The target was an RloB domain-containing protein from Corynebacterium, possibly a single domain of a longer chain. Its binding site lay between two of its strands and extended onto nearby helices and loops.

Target sequence: MTESEYFKQLKRHHRMGSLQIISESDSSPEKIVPATSRVRQHDKNAPFARVFYVVDVDDSTRTQFDQGFQQARQASTRNTACSFVVSNESFDAWLLAYFEDIRGRTIPRDSVSEKLKNLGMLSGTSGKNIDPKFPFSKHDDARKSIDIIEFNQVGESTASAVPNLLDELFVLL

Starting design, a 67-residue minibinder: NRDRQFYLFLNDSIDIDDSELLFVRRDGDDIYRYRRDRFGDYWLRIDLDDGRSFDIDYFDEDDFFFR

Backbone model:
């Protein structure tokens, strides 16, 4: 829910016409690549593609992620590059970086979510709706406030690869 | 540039409560439900015959209905 609202707003604000967003039920990392294969058949004639799997660490193991990373590598071709974009422990860490410098810290996902709710930035029945006043455009400032990891990495503490994903998406502009 | 396509798979469920159902189409055992959510965004829900479901964004009718 939260990721979908963030990226849909980003796509609308920046008019990213070449970006297709697909959301699916929560799956552990090793199940994601197999589950998505049927959806990609629609655009089988595209000469070049980038595929990103946005995933939280949550309670998943390094073994589950290593299996998922291997699947993404195996699904990649010379015309299609597939990468995992991991947030440790959750995507909310990236959202918190808009408001607080969290570099070098280890903050449990429940504490991150509570901070965002106290700021009024997460709401709704599940606490996963992003407030309309969220400052989406300040992503360049936010990236200075979080430890950044590469694609296909889990990290050892609070971190996110989302800043590197945004770099890729803004090449579309 | 139509030569580049970016796919973003979110491990995240869409809450489409209160969304408006616009159109339903069947293709074999798969069910395609076209919806507009409370923010005015368009989503296609595909319910597959193996029990999996996907929500695919589309910007307007031209992006999806005519592909």
């Amino acid at each position: 829910m939260t990721e979908s609202e963030y990226f849909k707003q980003l796509k609308r604000h920046h008019r990213m016409g070449s970006l297709q967003i697909i959301s699916e039920s929560d799956s552990s990392p090793e199940k994601i690549v197999p589950a998505t294969s049927r959806v990609r058949q629609h655009d089988k004639n595209a000469p070049f593609a980038r595929v990103f799997y946005v995933v939280d660490v949550d309670d998943s193991t390094r073994t589950q992620f290593d299996q998922g990373f291997q699947q993404a590598r195996q699904a990649s071709t010379r015309n299609t590059a597939c990468s995992f974009v991991v947030s440790n422990e959750s995507f909310d860490a990236w959202l918190l970086a808009y408001f607080e410098d969290i570099r070098g810290r280890t903050i449990p996902r429940d504490s991150v979510s509570e901070k965002l709710k106290n700021l009024g930035m997460l709401s709704g029945t599940s606490g996963k709706n992003i407030d309309p006043k969220f400052p989406f455009s300040k992503h360049d400032d936010a990236r200075k406030s979080i430890d950044i990891i590469e694609f296909n990495q889990v990290g050892e503490s609070t971190a996110s690869a989302v800043p590197n994903l945004l770099d890729e998406l803004f090449v579309l502009l | 540039n139509r030569d580049r396509q970016f796919y973003l798979f979110l491990n995240d469920s869409i809450d489409i409560d209160d969304s408006e159902l616009l159109f339903v189409r069947r293709d074999g055992d798969d069910i395609y439900r076209y919806r507009r959510d409370r923010f005015g965004d368009y989503w296609l829900r595909i319910d597959l015959d193996d029990g999996r479901s996907f929500d695919i964004d589309y910007f307007d009718e031209d992006d999806f209905f005519f592909r």

The binder's first strand paired on one side with target residues 18–24 and on the other with target residues 48–54. Structures and outcomes alike came from computational prediction, and nothing was measured in the lab. Each trial was compared with the reference, the best design up to that point. Mutations always refer to the binder, and target residues are identified as such.

## Trial 1

F6→L/L8→Q/D12→L changed two hydrophobic residues and an aspartate. F6 had rested against target F52 and L172, L8 against target F7, V54 and L165, and D12 had hydrogen-bonded to the target's N-terminal backbone.

The variant was predicted to bind far more weakly and could not be placed reliably. Putting polar glutamine among hydrophobic groups was one plausible cost.

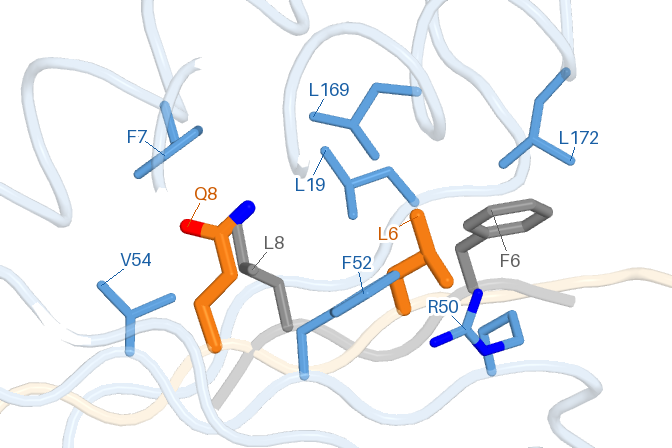
F6→L and L8→Q with target F7, F52, V54 and L172; close-ups show old side chains in gray, new ones in orange and target residues in blue. Here and below, any dashes link polar atoms that lie close in one sampled model; the discussion ignores those that don't recur across predictions.

## Trial 2

In Q5→S/Y7→N/D15→F/Y42→D, Q5 had hydrogen-bonded to target S18, and Y7 had touched target Q20, D43, A49 and V51. D15 had met target M1, while Y42 only grazed target K8.

The modelled interaction got much weaker. With the pose uncertain, no single mutation could be blamed.

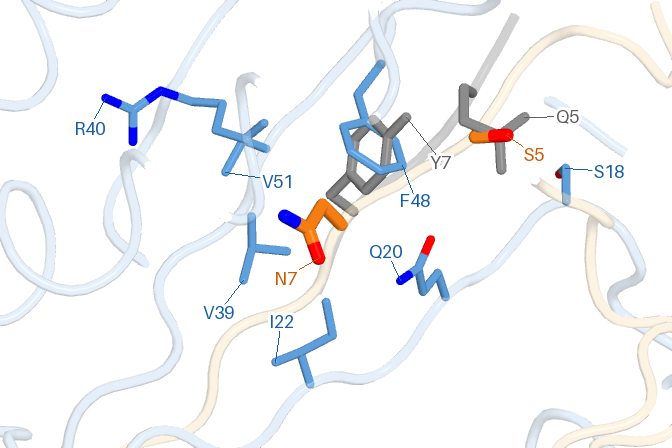
Y7→N and Q5→S with target S18, Q20, F48 and V51.

## Trial 3

Q5→P/L8→Y/S13→F altered Q5, backbone-paired with target F48 and R50; L8, beside target F7 and V54; and S13, backbone-bonded to target M1.

This combination was computed to be strongly unfavorable, with no dependable pose. Proline lacks the amide hydrogen used in strand pairing, and tyrosine may have crowded the space leucine had filled.

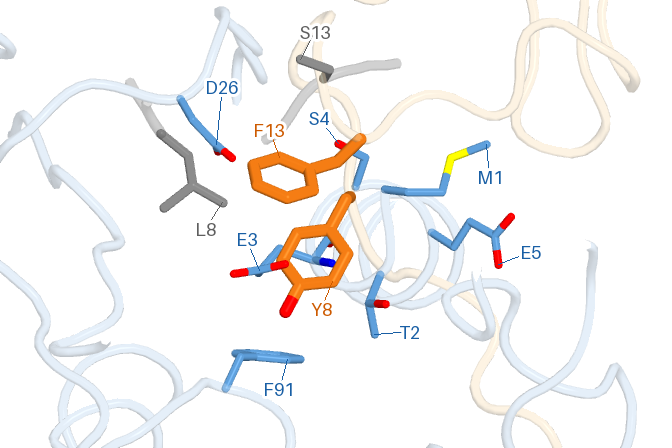
L8→Y and S13→F, overlaid on the reference pose, with target M1, E3, S4 and F91.

## Trial 4

Next came F9→L/I14→H/I56→Q/Y58→E. F9 had sat among target I22, T36, V39, V51 and Y53, and I56 against target Q20 and I22. I14 and Y58 had made only glancing contact.

Predicted binding fell sharply, and the placement became uncertain. Leucine may have underfilled F9's pocket, while glutamine made position 56 less hydrophobic.

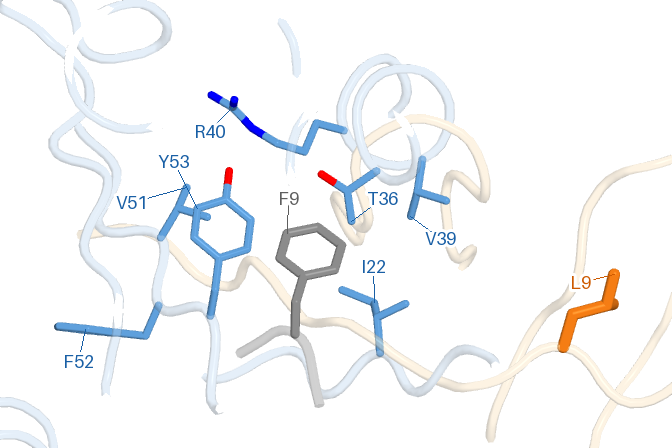
F9→L, overlaid on the reference pose, with target I22, T36, V51 and Y53.

## Trial 5

Y7→F/F39→M/I56→M removed the hydroxyl from Y7, which had hydrogen-bonded to target D43. F39 had leaned on target E5, and I56 on target Q20 and I22.

The modelled interaction got weaker, and no trustworthy pose emerged. The contacts did not reveal which of these fairly conservative changes mattered.

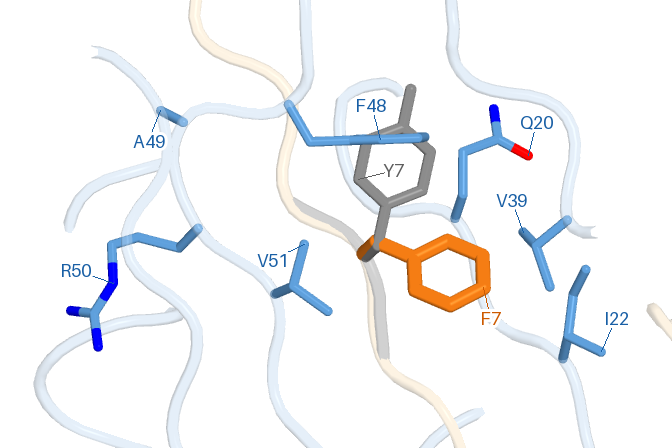
Y7→F with target Q20, F48, A49 and V51.

## Trial 6

L8→F/D12→M/F54→M/R67→S revisited L8, beside target F7 and V54, and D12, at the target's N-terminus. F54 had covered target E24, A35 and V39; R67 had no lasting contact.

The set was computed to be highly unfavorable and left the binding mode unresolved. As with tyrosine, a ring may have fitted position 8 poorly, and methionine could not reproduce aspartate's hydrogen bonds.

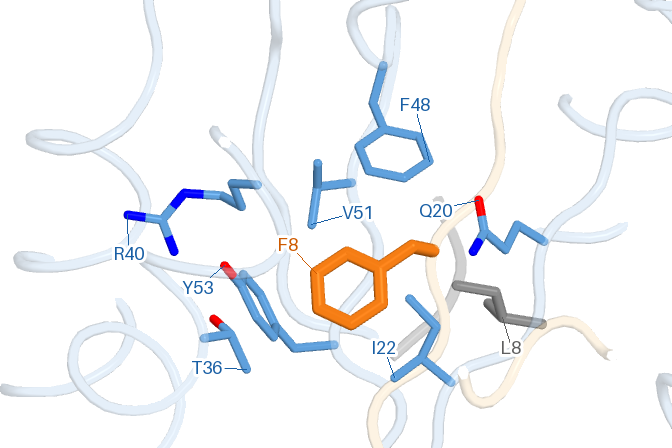
L8→F with target Q20, I22, V51 and Y53.

## Trial 7

R4→P/D41→E changed R4, which had lain against target F48, and D41, which had touched target K8 and formed a salt bridge with target R12.

The pair was predicted to bind more tightly and became the reference. P4 kept target F48 and also reached target L172, E41 retained the aspartate's contacts, and binder Y58 gained a backbone hydrogen bond to target K8. Proline's compact nonpolar ring may have suited that hydrophobic patch, though neither mutation was tested alone.

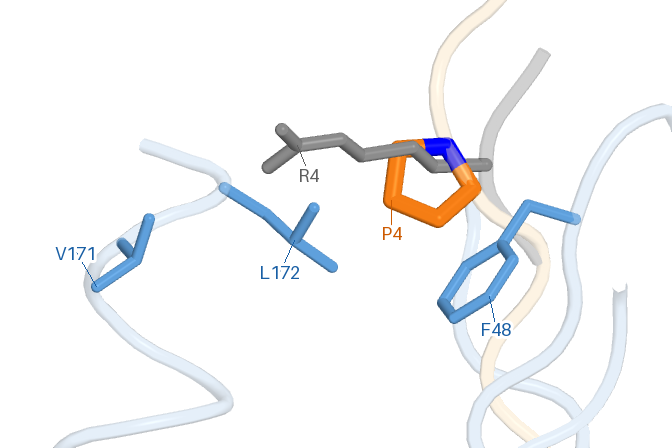
R4→P with target F48, V171 and L172.

## Trial 8

D30→S/R38→H/R52→Y/F54→Y replaced, among others, two arginines. Binder R38 had formed a salt bridge with target E5 and bonded to target I130's backbone, and R52 to target A35's. F54 had touched target I22, E24 and V39; D30 lacked a steady partner.

The modelled interaction weakened greatly, without a credible pose. Shorter, mostly neutral histidine probably could not replace arginine opposite target E5.

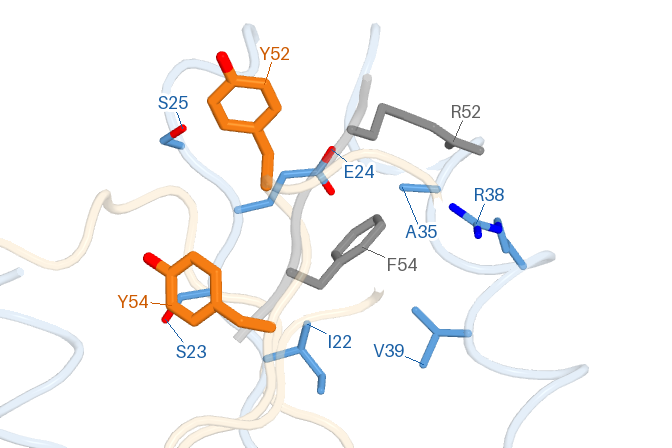
F54→Y and R52→Y with target I22, E24, A35 and V39.

## Trial 9

Before Q5→P/F9→Y/S13→I/W43→R, Q5 had paired with target F48 and R50, and F9 had filled the pocket by target I22 and Y53. S13 had bonded to target M1, and W43 had covered target S4, K8 and I21.

The variant was predicted to bind much more weakly. P5 paired with target A49 instead, Y9 kept most pocket contacts but lost target R40, and I13 met target residues 23–25. R43 gave up tryptophan's packing and put a positive charge near target K8, a likely penalty.

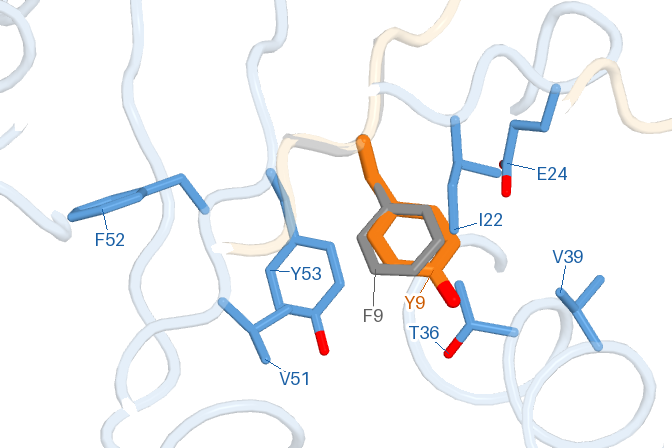
F9→Y with target I22, T36, V51 and Y53.

## Trial 10

P4→R/D12→F/E41→D/F54→Y restored two starting residues and changed two others. P4 had touched target F48 and L172, D12 the target's N-terminal backbone, E41 target K8 and R12, and F54 target I22, E24 and V39.

The result was computed to be very unfavorable, with no reliable placement. Besides undoing the earlier gain, it again put a hydrophobic group where aspartate had probably been accepting backbone hydrogen bonds.

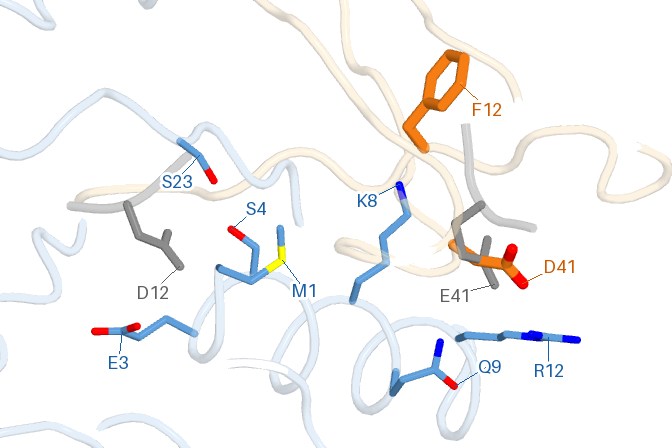
D12→F and E41→D, overlaid on the reference pose, with target M1, E3, K8 and R12.

## Trial 11

R38→S/E41→W/L48→W/S53→R removed the salt bridges from binder R38 to target E5 and from E41 to target R12. L48 and S53 had only brushed the target.

Predicted binding dropped steeply, and the pose was in doubt. Losing two complementary charge pairs was a plausible cause.

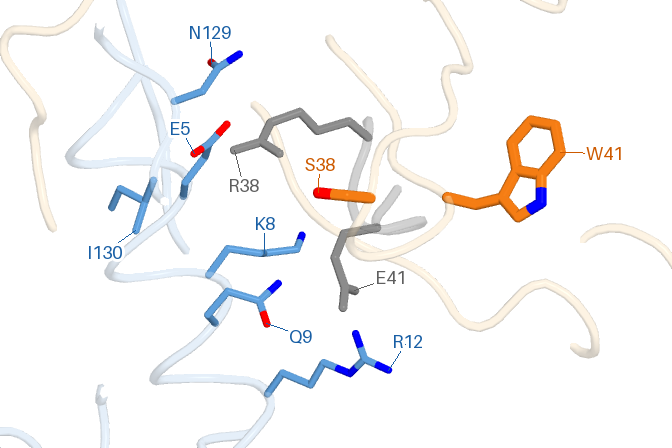
R38→S and E41→W, overlaid on the reference pose, with target E5, R12, N129 and I130.

## Trial 12

In L10→V/D55→N/Y58→D, L10 had nestled among target E3, S4, F7, I21 and V54. The backbones of D55 and Y58 had bonded to target S23 and K8, respectively.

The modelled interaction became far weaker, with no convincing pose. Valine may have been too short to fill leucine's space.

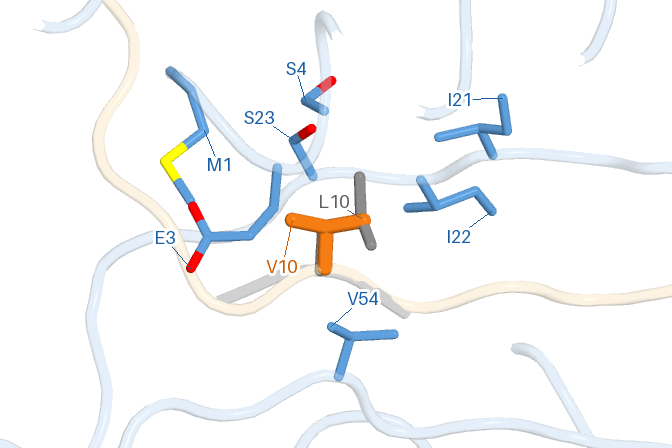
L10→V with target E3, S4, I21 and V54.

## Trial 13

F9→L/L10→F/I56→S/F59→L swapped the side chains of F9, by target I22 and Y53, and L10, by target F7 and V54. I56 had touched target I22, and F59 target K11.

This was computed to be heavily unfavorable, and the complex was poorly defined. Neighboring strand residues point opposite ways, so each of the swapped pair probably needed its own shape.

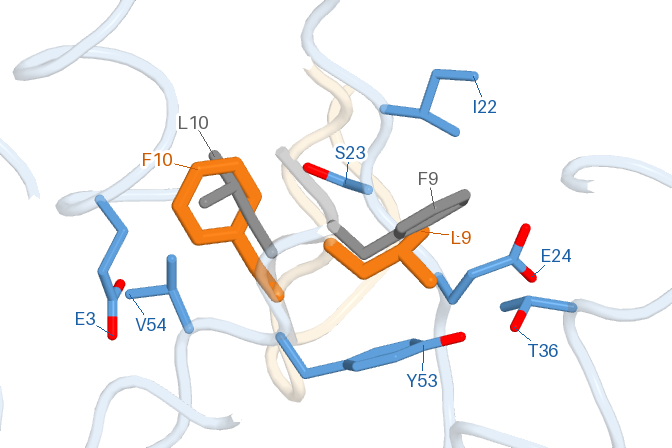
L10→F and F9→L with target E3, I22, Y53 and V54.

## Trial 14

Q5→W/R52→M/D57→I replaced three polar residues. Q5 and R52 had hydrogen-bonded to the backbones of target S18 and A35, respectively, and D57 had formed salt bridges with target K8 and K11.

The variant was predicted to bind far more weakly and had no assured pose. These largely nonpolar replacements presumably could not maintain the polar contacts.

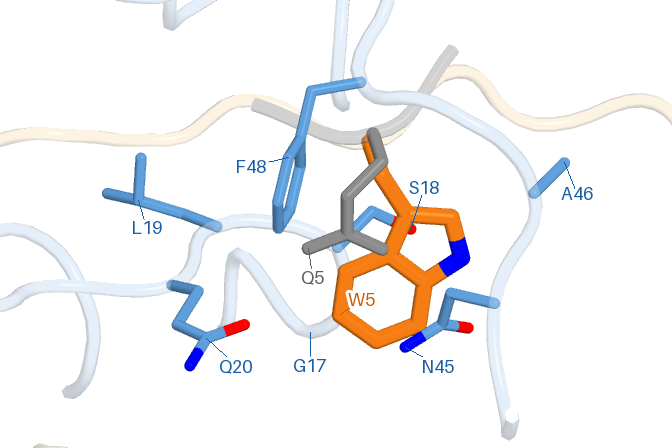
Q5→W with target S18, L19, Q20 and F48.

## Trial 15

Y7→I/L10→Q/D30→E/F54→W involved Y7, against target Q20, A49 and V51; L10, by target F7, I21 and V54; and F54, on target I22, E24 and V39. D30 had no regular contact.

The modelled interaction got weaker. W54 kept phenylalanine's partners and E30 stayed unengaged, but I7 and Q10 only skimmed the target and lost their strand pairing. That loosening probably explained the decline.

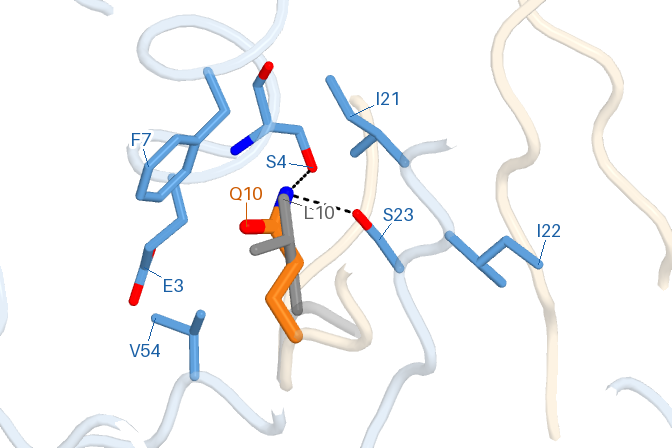
L10→Q with target E3, F7, I21 and V54.

## Trial 16

Y7→A/S53→V/F54→M removed two rings: Y7 had touched target Q20, A49 and V51, and F54 target I22, E24 and V39. S53 had grazed target residues 23–25.

The trio was computed to be favorable and was carried forward as the reference. The pose shifted. A7 kept its strand pairing and touched target F48, V53 paired with target S23, and M54 met target V39 and D43 while its backbone bonded to target Q20. Alanine, smaller than anything else tried at position 7, may have let the binder reseat. M54 had also appeared in unfavorable trial 6, so its own contribution was unclear.

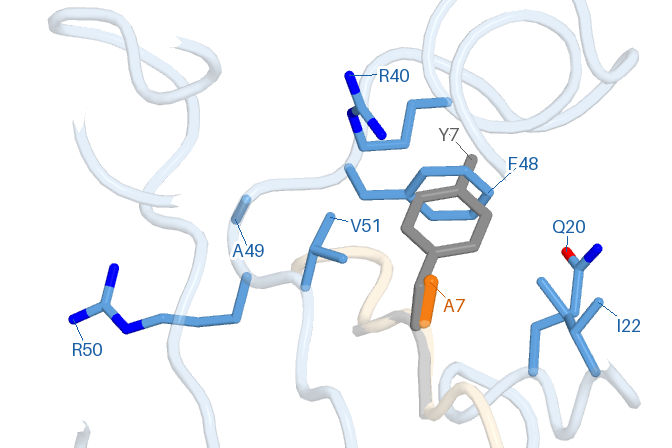
Y7→A with target Q20, F48, A49 and V51.

## Trial 17

Of the residues changed in S13→I/S19→D/R35→Y/D62→E, only S13 had a steady contact, a backbone hydrogen bond to target M1.

The variant was predicted to bind more tightly and became the reference. I13 lightly touched target M1 and residues 23–25, while the other three remained unengaged. Binder F9 gained contact with target E24, and D12 a backbone bond to target S23, though some other contacts were lost. The contacts did not clearly explain the gain, and I13 had also featured in unfavorable trial 9.

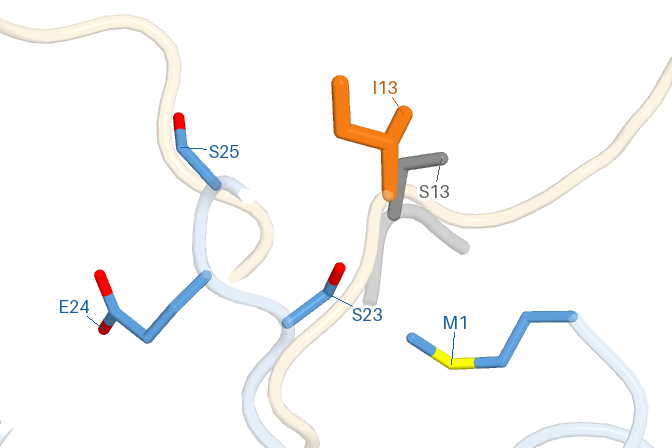
S13→I with target M1, S23, E24 and S25.

## The best design

The best design combined the mutations of trials 7, 16 and 17. It was predicted to bind far more tightly than the starting design, with a confidently modelled interface.

Final sequence: NRDPQFALFLNDIIDIDDDELLFVRRDGDDIYRYYRDRFGEYWLRIDLDDGRVMDIDYFDEEDFFFR

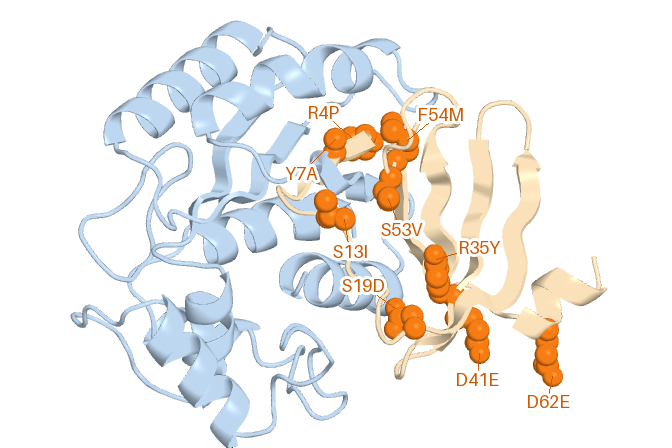
The final complex, with the target pale blue, the binder pale orange and side chains that differ from the start as orange spheres.

## What the predictions favored

The predictions favored a binder strand paired with the target along both edges. F6 lay against target F52 and L172, L8 against target F7, V54 and L165, F9 in the pocket by target I22 and Y53, and L10 against target I21 and V54. Small alanine at position 7 and proline at position 4 accompanied gains, as did valine at 53 and methionine at 54, on a second stretch paired with target residues 20–23.

Around this core, the favored design kept aspartate at position 12 and matched the target's charges: binder R38 faced target E5, R52 faced target E24, and D37 and D55 faced target K8 and K11.

The changes to avoid were resized or more polar side chains at positions 8–10, hydrophobic residues at 12, loss of arginine at 38, and positive charge near target K8. Because every trial combined mutations, these preferences remained inferences about individual positions.